The target, a conserved protein from Tepidicaulis: MQEAQFTQSQDGYRGFRSQLPLPELQKLFDYWLARHPDGALPSRADIDPVHIPSLLPGICLMEISHPDLKAKVRLAGTRLREGYGMELTGRMLDEALPPGEARYWQAVAHRVAVQRKPAYGVTRNVGEDRPTFHQVWLRLPLAGENGEVAMMIGYDAFLLSKKADALVKDPGKIVQIA

The starting design, a 63-residue minibinder: MKLKDYNAKLVFRGDGYETYTLEVEKSKAEKVTKEIEKQYPNVDIIIFKYPDDKADLYIILEL

Here is the predicted structure of the unmutated complex.
């Protein structure tokens, strides 16, 4: 049982893990993977971001409501505030963000929660008054008391487009899911 | 082709839009996306690619 489950977990995530374009995403993923009690998804209680302190400025925690699968930001590091140009802690994403961005993150939350799988991608931030940059991101499911995905922990890096384009080929429309 | 002809499944009804998922072969995901975008000019599609040979099109259709 334990050997088979461990082997399946390693095989199932090897390709996904190897594709993560930044060491910070790999570090968060490895931490999250190590926190699976008896092979089950970690809960919020199994995750302590203080154990990954170098990542804290880019960390986000989001609550996922059921059944509508909307995301509320519980915690957002300072680099998220800088990247979005606003403080997100305590806010519903579909209220805080423009509709197009909100729908992108609702789609990510939906697929992460329904599939119970990690996801990563790149999205563009385009605006007249801001430099063009890309958000390189990871989202990882966390289980609630009833076993459903009740939270996500994630990491975000905000890179100028030239640097981000060197990391991924199809920013904006493609999400990799484990 | 219409969305019903693709066998897309309704996920959510919002104010002025609907969302659907459609499972496709990963190698065909971009082609099917372009076909749908030609038929629905106000559609937005996010492609979720899985490790195997599958992908989901997450389709956001403005009404």
């Amino acid at each position: 049982m334990q050997e088979a489950q461990f082997t399946q977990s390693q095989d199932g995530y090897r390709g996904f893990r190897s594709q993560l374009p930044l060491p910070e995403l790999q570090k968060l993923f490895d931490y999250w993977l190590a926190r699976h009690p008896d092979g089950a998804l970690p809960s919020r209680a199994d995750i302590d971001p203080v154990h990954i302190p170098s990542l804290l400025p880019g960390i986000c925690l989001m609550e996922i409501s059921h059944p509508d699968l909307k995301a509320k930001v519980r915690l957002a590091g300072t680099r998220l505030r800088e990247g979005y140009g606003m403080e997100l802690t305590g806010r519903m994403l579909d209220e805080a963000l423009p509709p197009g961005e909100a729908r992108y993150w609702q789609a990510v939350a939906h697929r992460v929660a329904v599939q119970r799988k990690p996801a990563y991608g790149v999205t563009r931030n385009v605006g007249e008054d801001r430099p063009t940059f890309h958000q390189v991101w990871l989202r990882l499911p966390l289980a609630g008391e009833n076993g459903e995905v009740a939270m996500m922990i994630g990491y975000d890096a905000f890179l100028l487009s030239k640097k981000a384009d060197a990391l991924v080929k199809d920013p904006g429309k493609i999400v990799q899911i484990a | 082709m219409k969305l019903k002809d693709y066998n897309a499944k309704l996920v959510f009804r919002g104010d002025g839009y609907e969302t659907y998922t459609l499972e496709v072969e990963k190698s065909k995901a971009e082609k099917v996306t372009k076909e749908i975008e030609k038929q629905y000019p106000n559609v937005d599609i996010i492609i979720f690619k899985y490790p195997d040979d599958k992908a989901d099109l997450y389709i956001i259709l403005e009404l």

The site combines a helical surface, including target R103, Y104, A107, V108, H110 and R111, with a strand at target I174 to I177. The binder's third strand pairs with that strand through backbone hydrogen bonds, while its sheet rests against the helix. All structures and binding effects here are computed and would need testing at the bench.

Problem: Binder Y17 touches target R103, and binder I47 pairs with the backbone of target K173 and V175. What does Y17W+I47Q do?

Solution: The candidate ranks about level with the start, which stays in place. W17 still touches target R103, and Q47 adds target I174 while keeping the pairing, which needs only its backbone atoms.

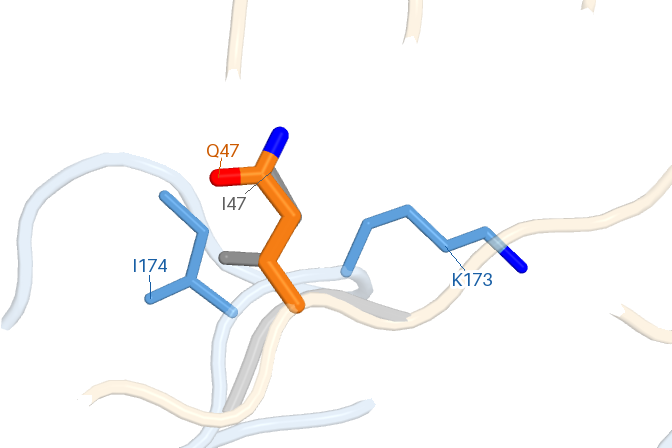
I47Q near target K173 and I174, with the old side chain gray, the new one orange and target residues blue. These views use one predicted model apiece and draw its polar contacts as dashes; the text follows the consensus of the predictions, so the two can differ.

Problem: Binder F48 nestles among target A107, V108, R111 and V175, while helix residues E30 and E37 only graze the target. How does E30I+E37L+F48V fare?

Solution: It is expected to be a much weaker binder. V48 reaches target I177 but loses A107 and V108, suggesting that valine is too short to span from strand to helix.

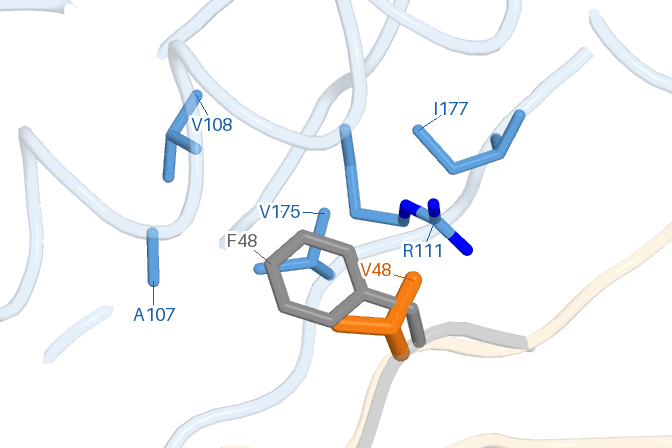
F48V among target A107, V108, R111, V175 and I177.

Problem: Binder I46 rests on target Y104, near F48. What about E30R+I46V+F48L?

Solution: This ranks far lower, with no reliable binding pose. Shrinking two neighboring hydrophobic side chains may leave the interface underfilled.

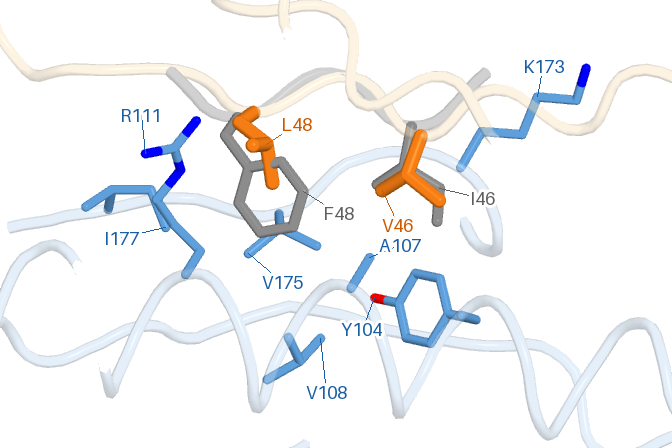
F48L and I46V near target Y104, A107, V108, R111 and V175.

Problem: Binder K49 lies against target I174 within the paired strand, and binder D56 forms a salt bridge with target R111. What follows from K49L+D56A?

Solution: The candidate is expected to be a stronger binder and becomes the best design so far, carrying both mutations forward. L49 keeps the pairing and contacts target I174 and Q176, while A56 gives up the bridge. Binder F12 also gains contacts. Leucine plausibly covers the target strand better than charged lysine, though neither mutation is tested alone.

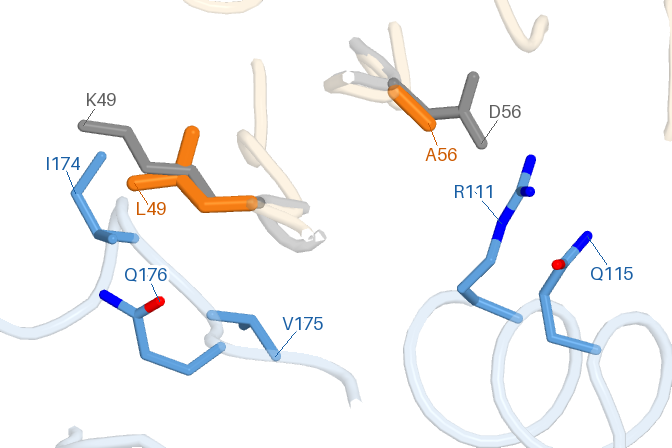
K49L and D56A near target R111, I174, V175 and Q176.

Problem: Binder F12 touches target L69, Q106 and H110, and binder Y17 touches target R103 and hydrogen-bonds to Q106. Does F12L+Y17W matter?

Solution: The ranking hardly moves, so neither is kept. L12 retains the same partners, and W17 trades the hydrogen bond for packing, apparently an even exchange.

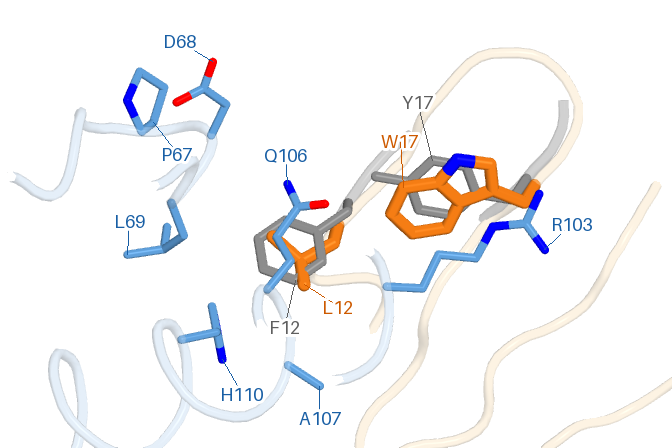
F12L and Y17W near target L69, R103, Q106 and H110.

Problem: Beside F48, binder Y50 hydrogen-bonds to target R111 and touches Q115 and I177. Binder A56 grazes target R111. How does F48K+Y50W+A56F compare?

Solution: It ranks far below the best design so far and finds no dependable pose. Lysine would put a positive charge on a hydrophobic patch beside target R111, and two larger rings may add crowding.

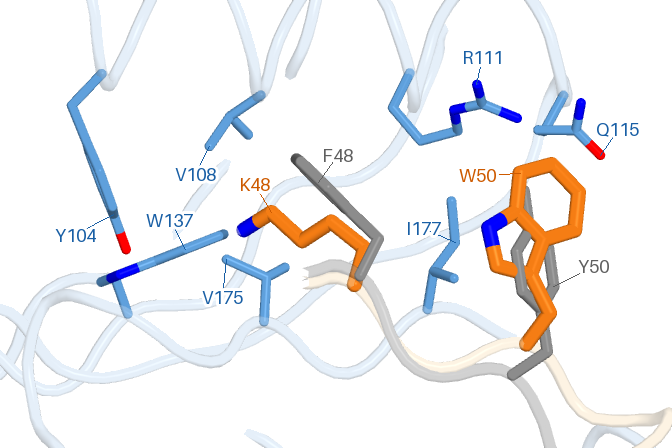
F48K and Y50W laid onto the earlier pose, near target V108, R111, Q115 and I177.

Problem: Binder V11 touches target H110, binder E23 forms a salt bridge with target R111, and binder L49 covers target I174 and Q176. What does V11T+E23I+L49E bring?

Solution: A weaker binder is expected. T11 keeps its contact and E49 hydrogen-bonds to target Q176, but I23 loses the bridge. That loss, or having a charge against target I174, could be the cost.

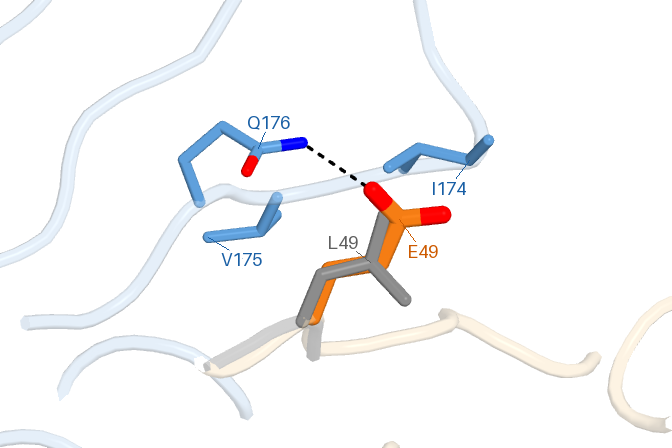
L49E beside target I174, V175 and Q176.

Problem: Binder F12 sits by the target helix, T19 has no steady contact, and E62 brushes target R103. What happens with F12L+T19M+E62D?

Solution: The candidate ranks about the same and is set aside. M19 reaches target Q106 and A107, and D62 forms a salt bridge with target R103, but L12 loses target L69 and H110. Gains and losses may cancel.

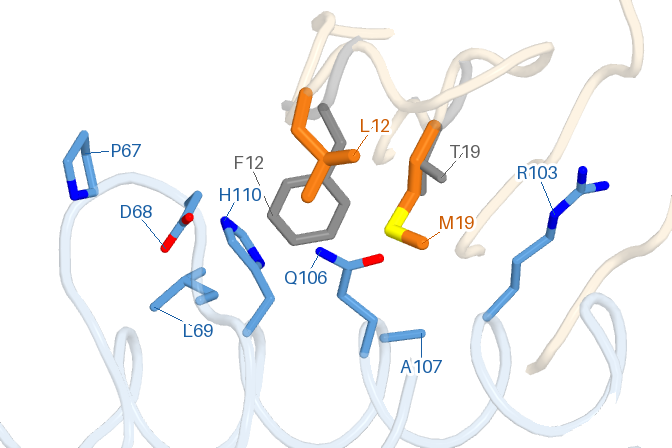
F12L and T19M near target L69, Q106, A107 and H110.

Problem: Binder I47 and L49 both lean on target I174, and binder E23 pairs with target R111. How does E23T+I47F+L49F turn out?

Solution: It is expected to bind much more weakly. The backbone pairing survives, but F49 loses target Q176 and T23 cannot form the salt bridge. Hydrophobicity alone may not suffice at 49.

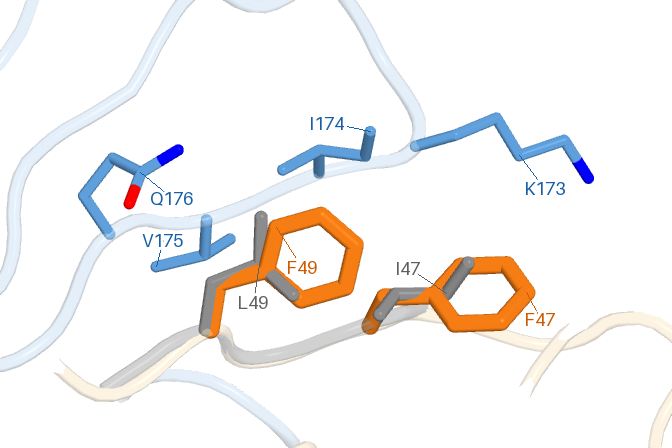
L49F and I47F along target K173 to Q176.

Problem: Binder F12 touches target L69, Q106 and H110, while E23 and L49 meet target R111 and the target strand, respectively. Where does F12K+E23Y+L49N land?

Solution: It lands far lower in the ranking. K12 only skims target D68, Y23 replaces the salt bridge with a hydrogen bond, and N49 keeps only its backbone bonds. Losing two hydrophobic contact points is a likely cause.

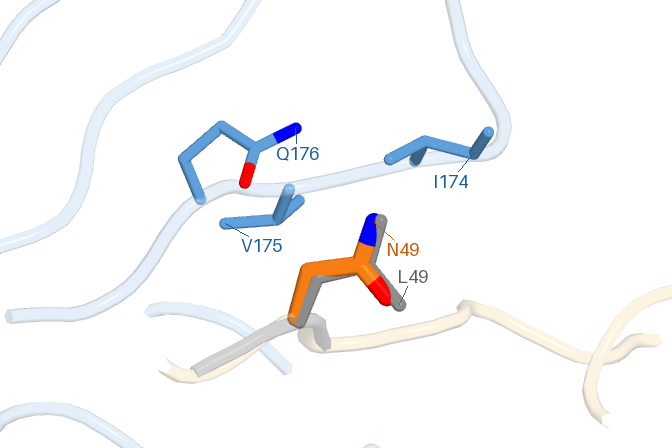
L49N beside target I174, V175 and Q176.

Problem: Binder P51 rests on target A178, while binder I45 and E62 graze target K173 and R103, respectively. What is the effect of I45L+P51E+E62V?

Solution: The candidate ranks far lower, and its pose shifts. E51 forms salt bridges with target R111 and K117, and L45 meets target Y104 and V175. However, binder E23 and E37 lose their bridges and I46 leaves target Y104, so the new contacts seem to displace better ones.

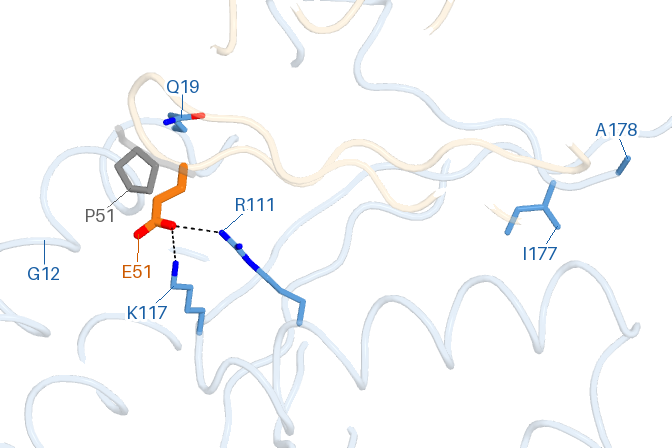
P51E near target R111, K117, I177 and A178.

Problem: Binder Y17 contacts target R103 and Q106, binder T19 has no steady partner, and binder Y50 meets target R111, Q115 and I177. What comes of Y17W+T19M+Y50Q?

Solution: This ranks higher, and all three mutations pass into the new best design so far. W17 stays on target R103, M19 adds target Q106 and A107, and Q50 keeps target I177 and the hydrogen bond to R111. Methionine's reach may help fill a gap at the helix. Yet Y17W and T19M each appeared in candidates that ranked level, so Q50 or the combination may be what matters.

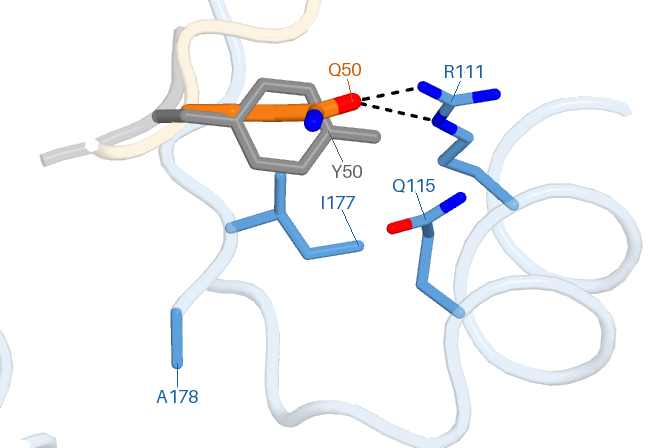
Y50Q near target R111, Q115, I177 and A178.

Problem: Binder M19 and F48 both touch target A107, and binder I60 lies against target R103. How does M19L+F48L+I60Q do?

Solution: A much weaker binder is expected, and no pose is convincing. Leucine may not replace the broad ring at 48, though the other two mutations could also thin the packing.

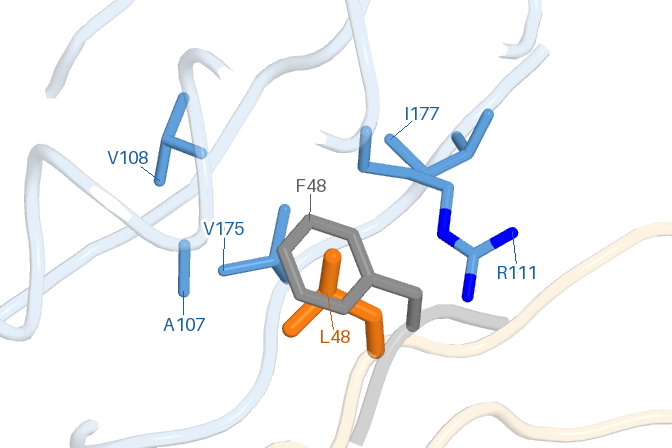
F48L among target A107, V108, R111, V175 and I177.

Problem: Binder F12 now touches target D68, K70 and Q106, and F48 still spans the target's helix and strand. What about F12Q+F48Y?

Solution: The candidate ranks far lower, without a trustworthy pose. Tyrosine keeps the ring, but its hydroxyl may not fit this hydrophobic spot. Losing the ring at 12 could contribute too.

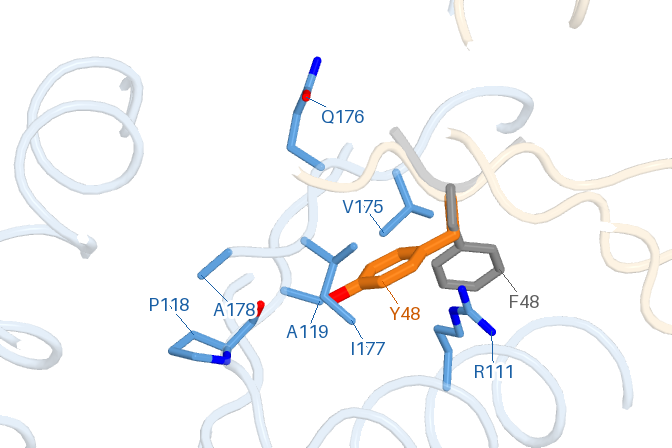
F48Y laid onto the earlier pose, near target R111, V175 and I177.

Problem: Binder V11 touches target H110, and binder E62 forms a salt bridge with target R103. What does V11K+E62Q change?

Solution: Expected binding is about the same, and neither is adopted. K11 still rests on target H110, presumably through its carbon chain. Q62 loses the bridge, which therefore looks dispensable.

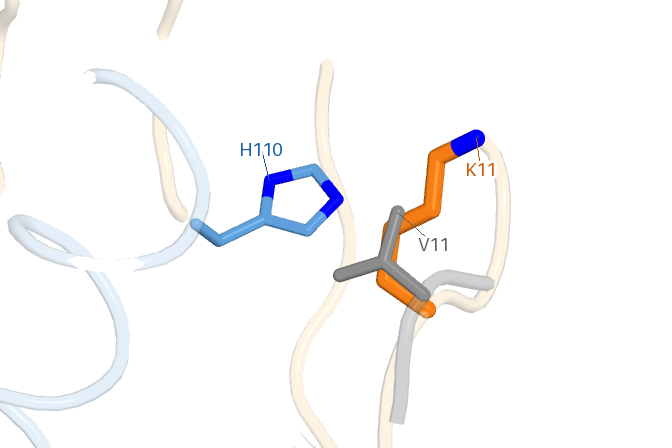
V11K beside target H110.

Problem: Binder M19 touches target Q106 and A107, binder I46 touches target Y104, and binder L49 covers target I174 and Q176. How does M19F+I46L+L49T rank?

Solution: It ranks far lower. L46 gains contacts, but F19 loses target Q106, and T49 hydrogen-bonds to target Q176 while leaving I174. Reduced packing on the target strand may again be responsible.

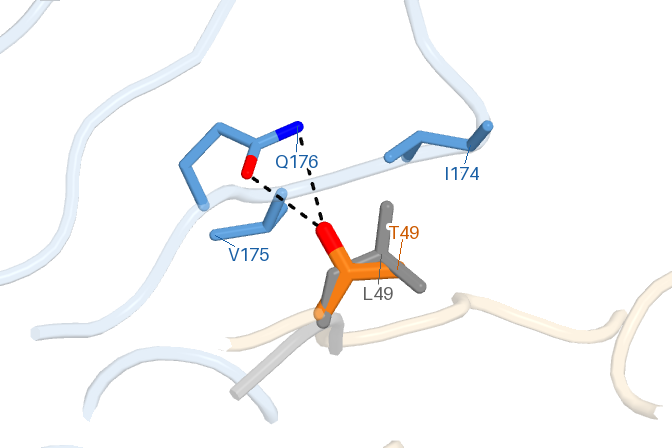
L49T beside target I174, V175 and Q176.

Problem: Binder I47 pairs with the target strand, F48 sits between strand and helix, and P51 touches target A178. What results from I47E+F48D+P51M?

Solution: The expectation is a far weaker binder, with no well-defined pose. Even near target R111, a short, charged aspartate is probably a poor match for target V108 and V175.

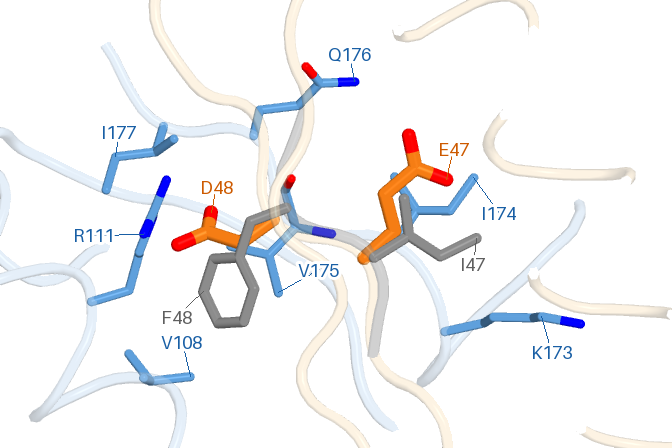
F48D and I47E laid onto the earlier pose, near target V108, R111, K173 and V175.

Problem: Binder F12 contacts target D68, K70 and Q106, and binder P51 contacts target A178. How does F12Y+P51N fare?

Solution: It ranks about level, leaving the best design so far unchanged. Y12 adds a hydrogen bond to target K70 but loses Q106, and N51 only brushes target I177. Both positions seem to allow some variation.

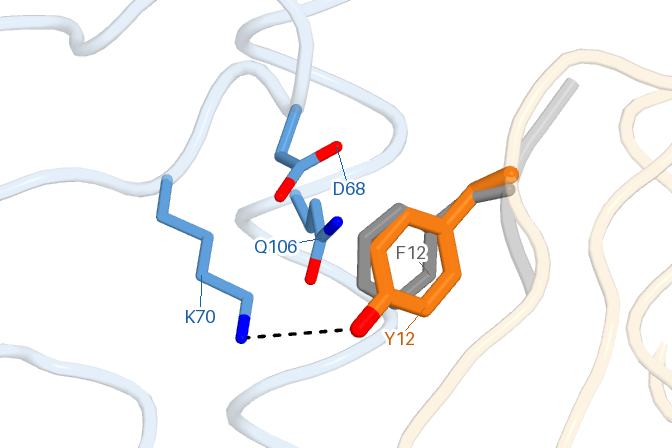
F12Y near target D68, K70 and Q106.

The best design overall carries Y17W+T19M+K49L+Y50Q+D56A and ranks far above the start, with a confidently predicted interface.

Its sequence: MKLKDYNAKLVFRGDGWEMYTLEVEKSKAEKVTKEIEKQYPNVDIIIFLQPDDKAALYIILEL

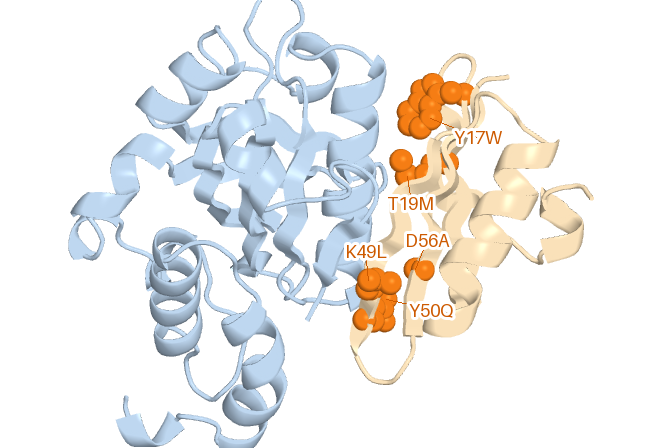
The final complex, with the target pale blue, the binder pale orange and the changed side chains as orange spheres.

The predictions favor a binder strand that pairs, through positions 47 and 49, with the backbone of target K173, V175 and I177. They favor phenylalanine at binder 48, against target A107, V108, R111 and V175, and leucine at 49, over target I174 and Q176. Every candidate replacing F48 or L49 ranks lower, though always with other mutations present.

Around this core, the favored design covers the target helix with hydrophobic and aromatic side chains at binder 12, 17, 19, 46, 58 and 60. It meets target R111 with a salt bridge from E23 and a hydrogen bond from Q50. Binder positions 11, 12, 17 and 62 tolerate some change. The predictions argue against smaller, polar or charged residues at 48, polar residues or a bulky ring at 49, giving up E23, and adding salt bridges at the price of the pose.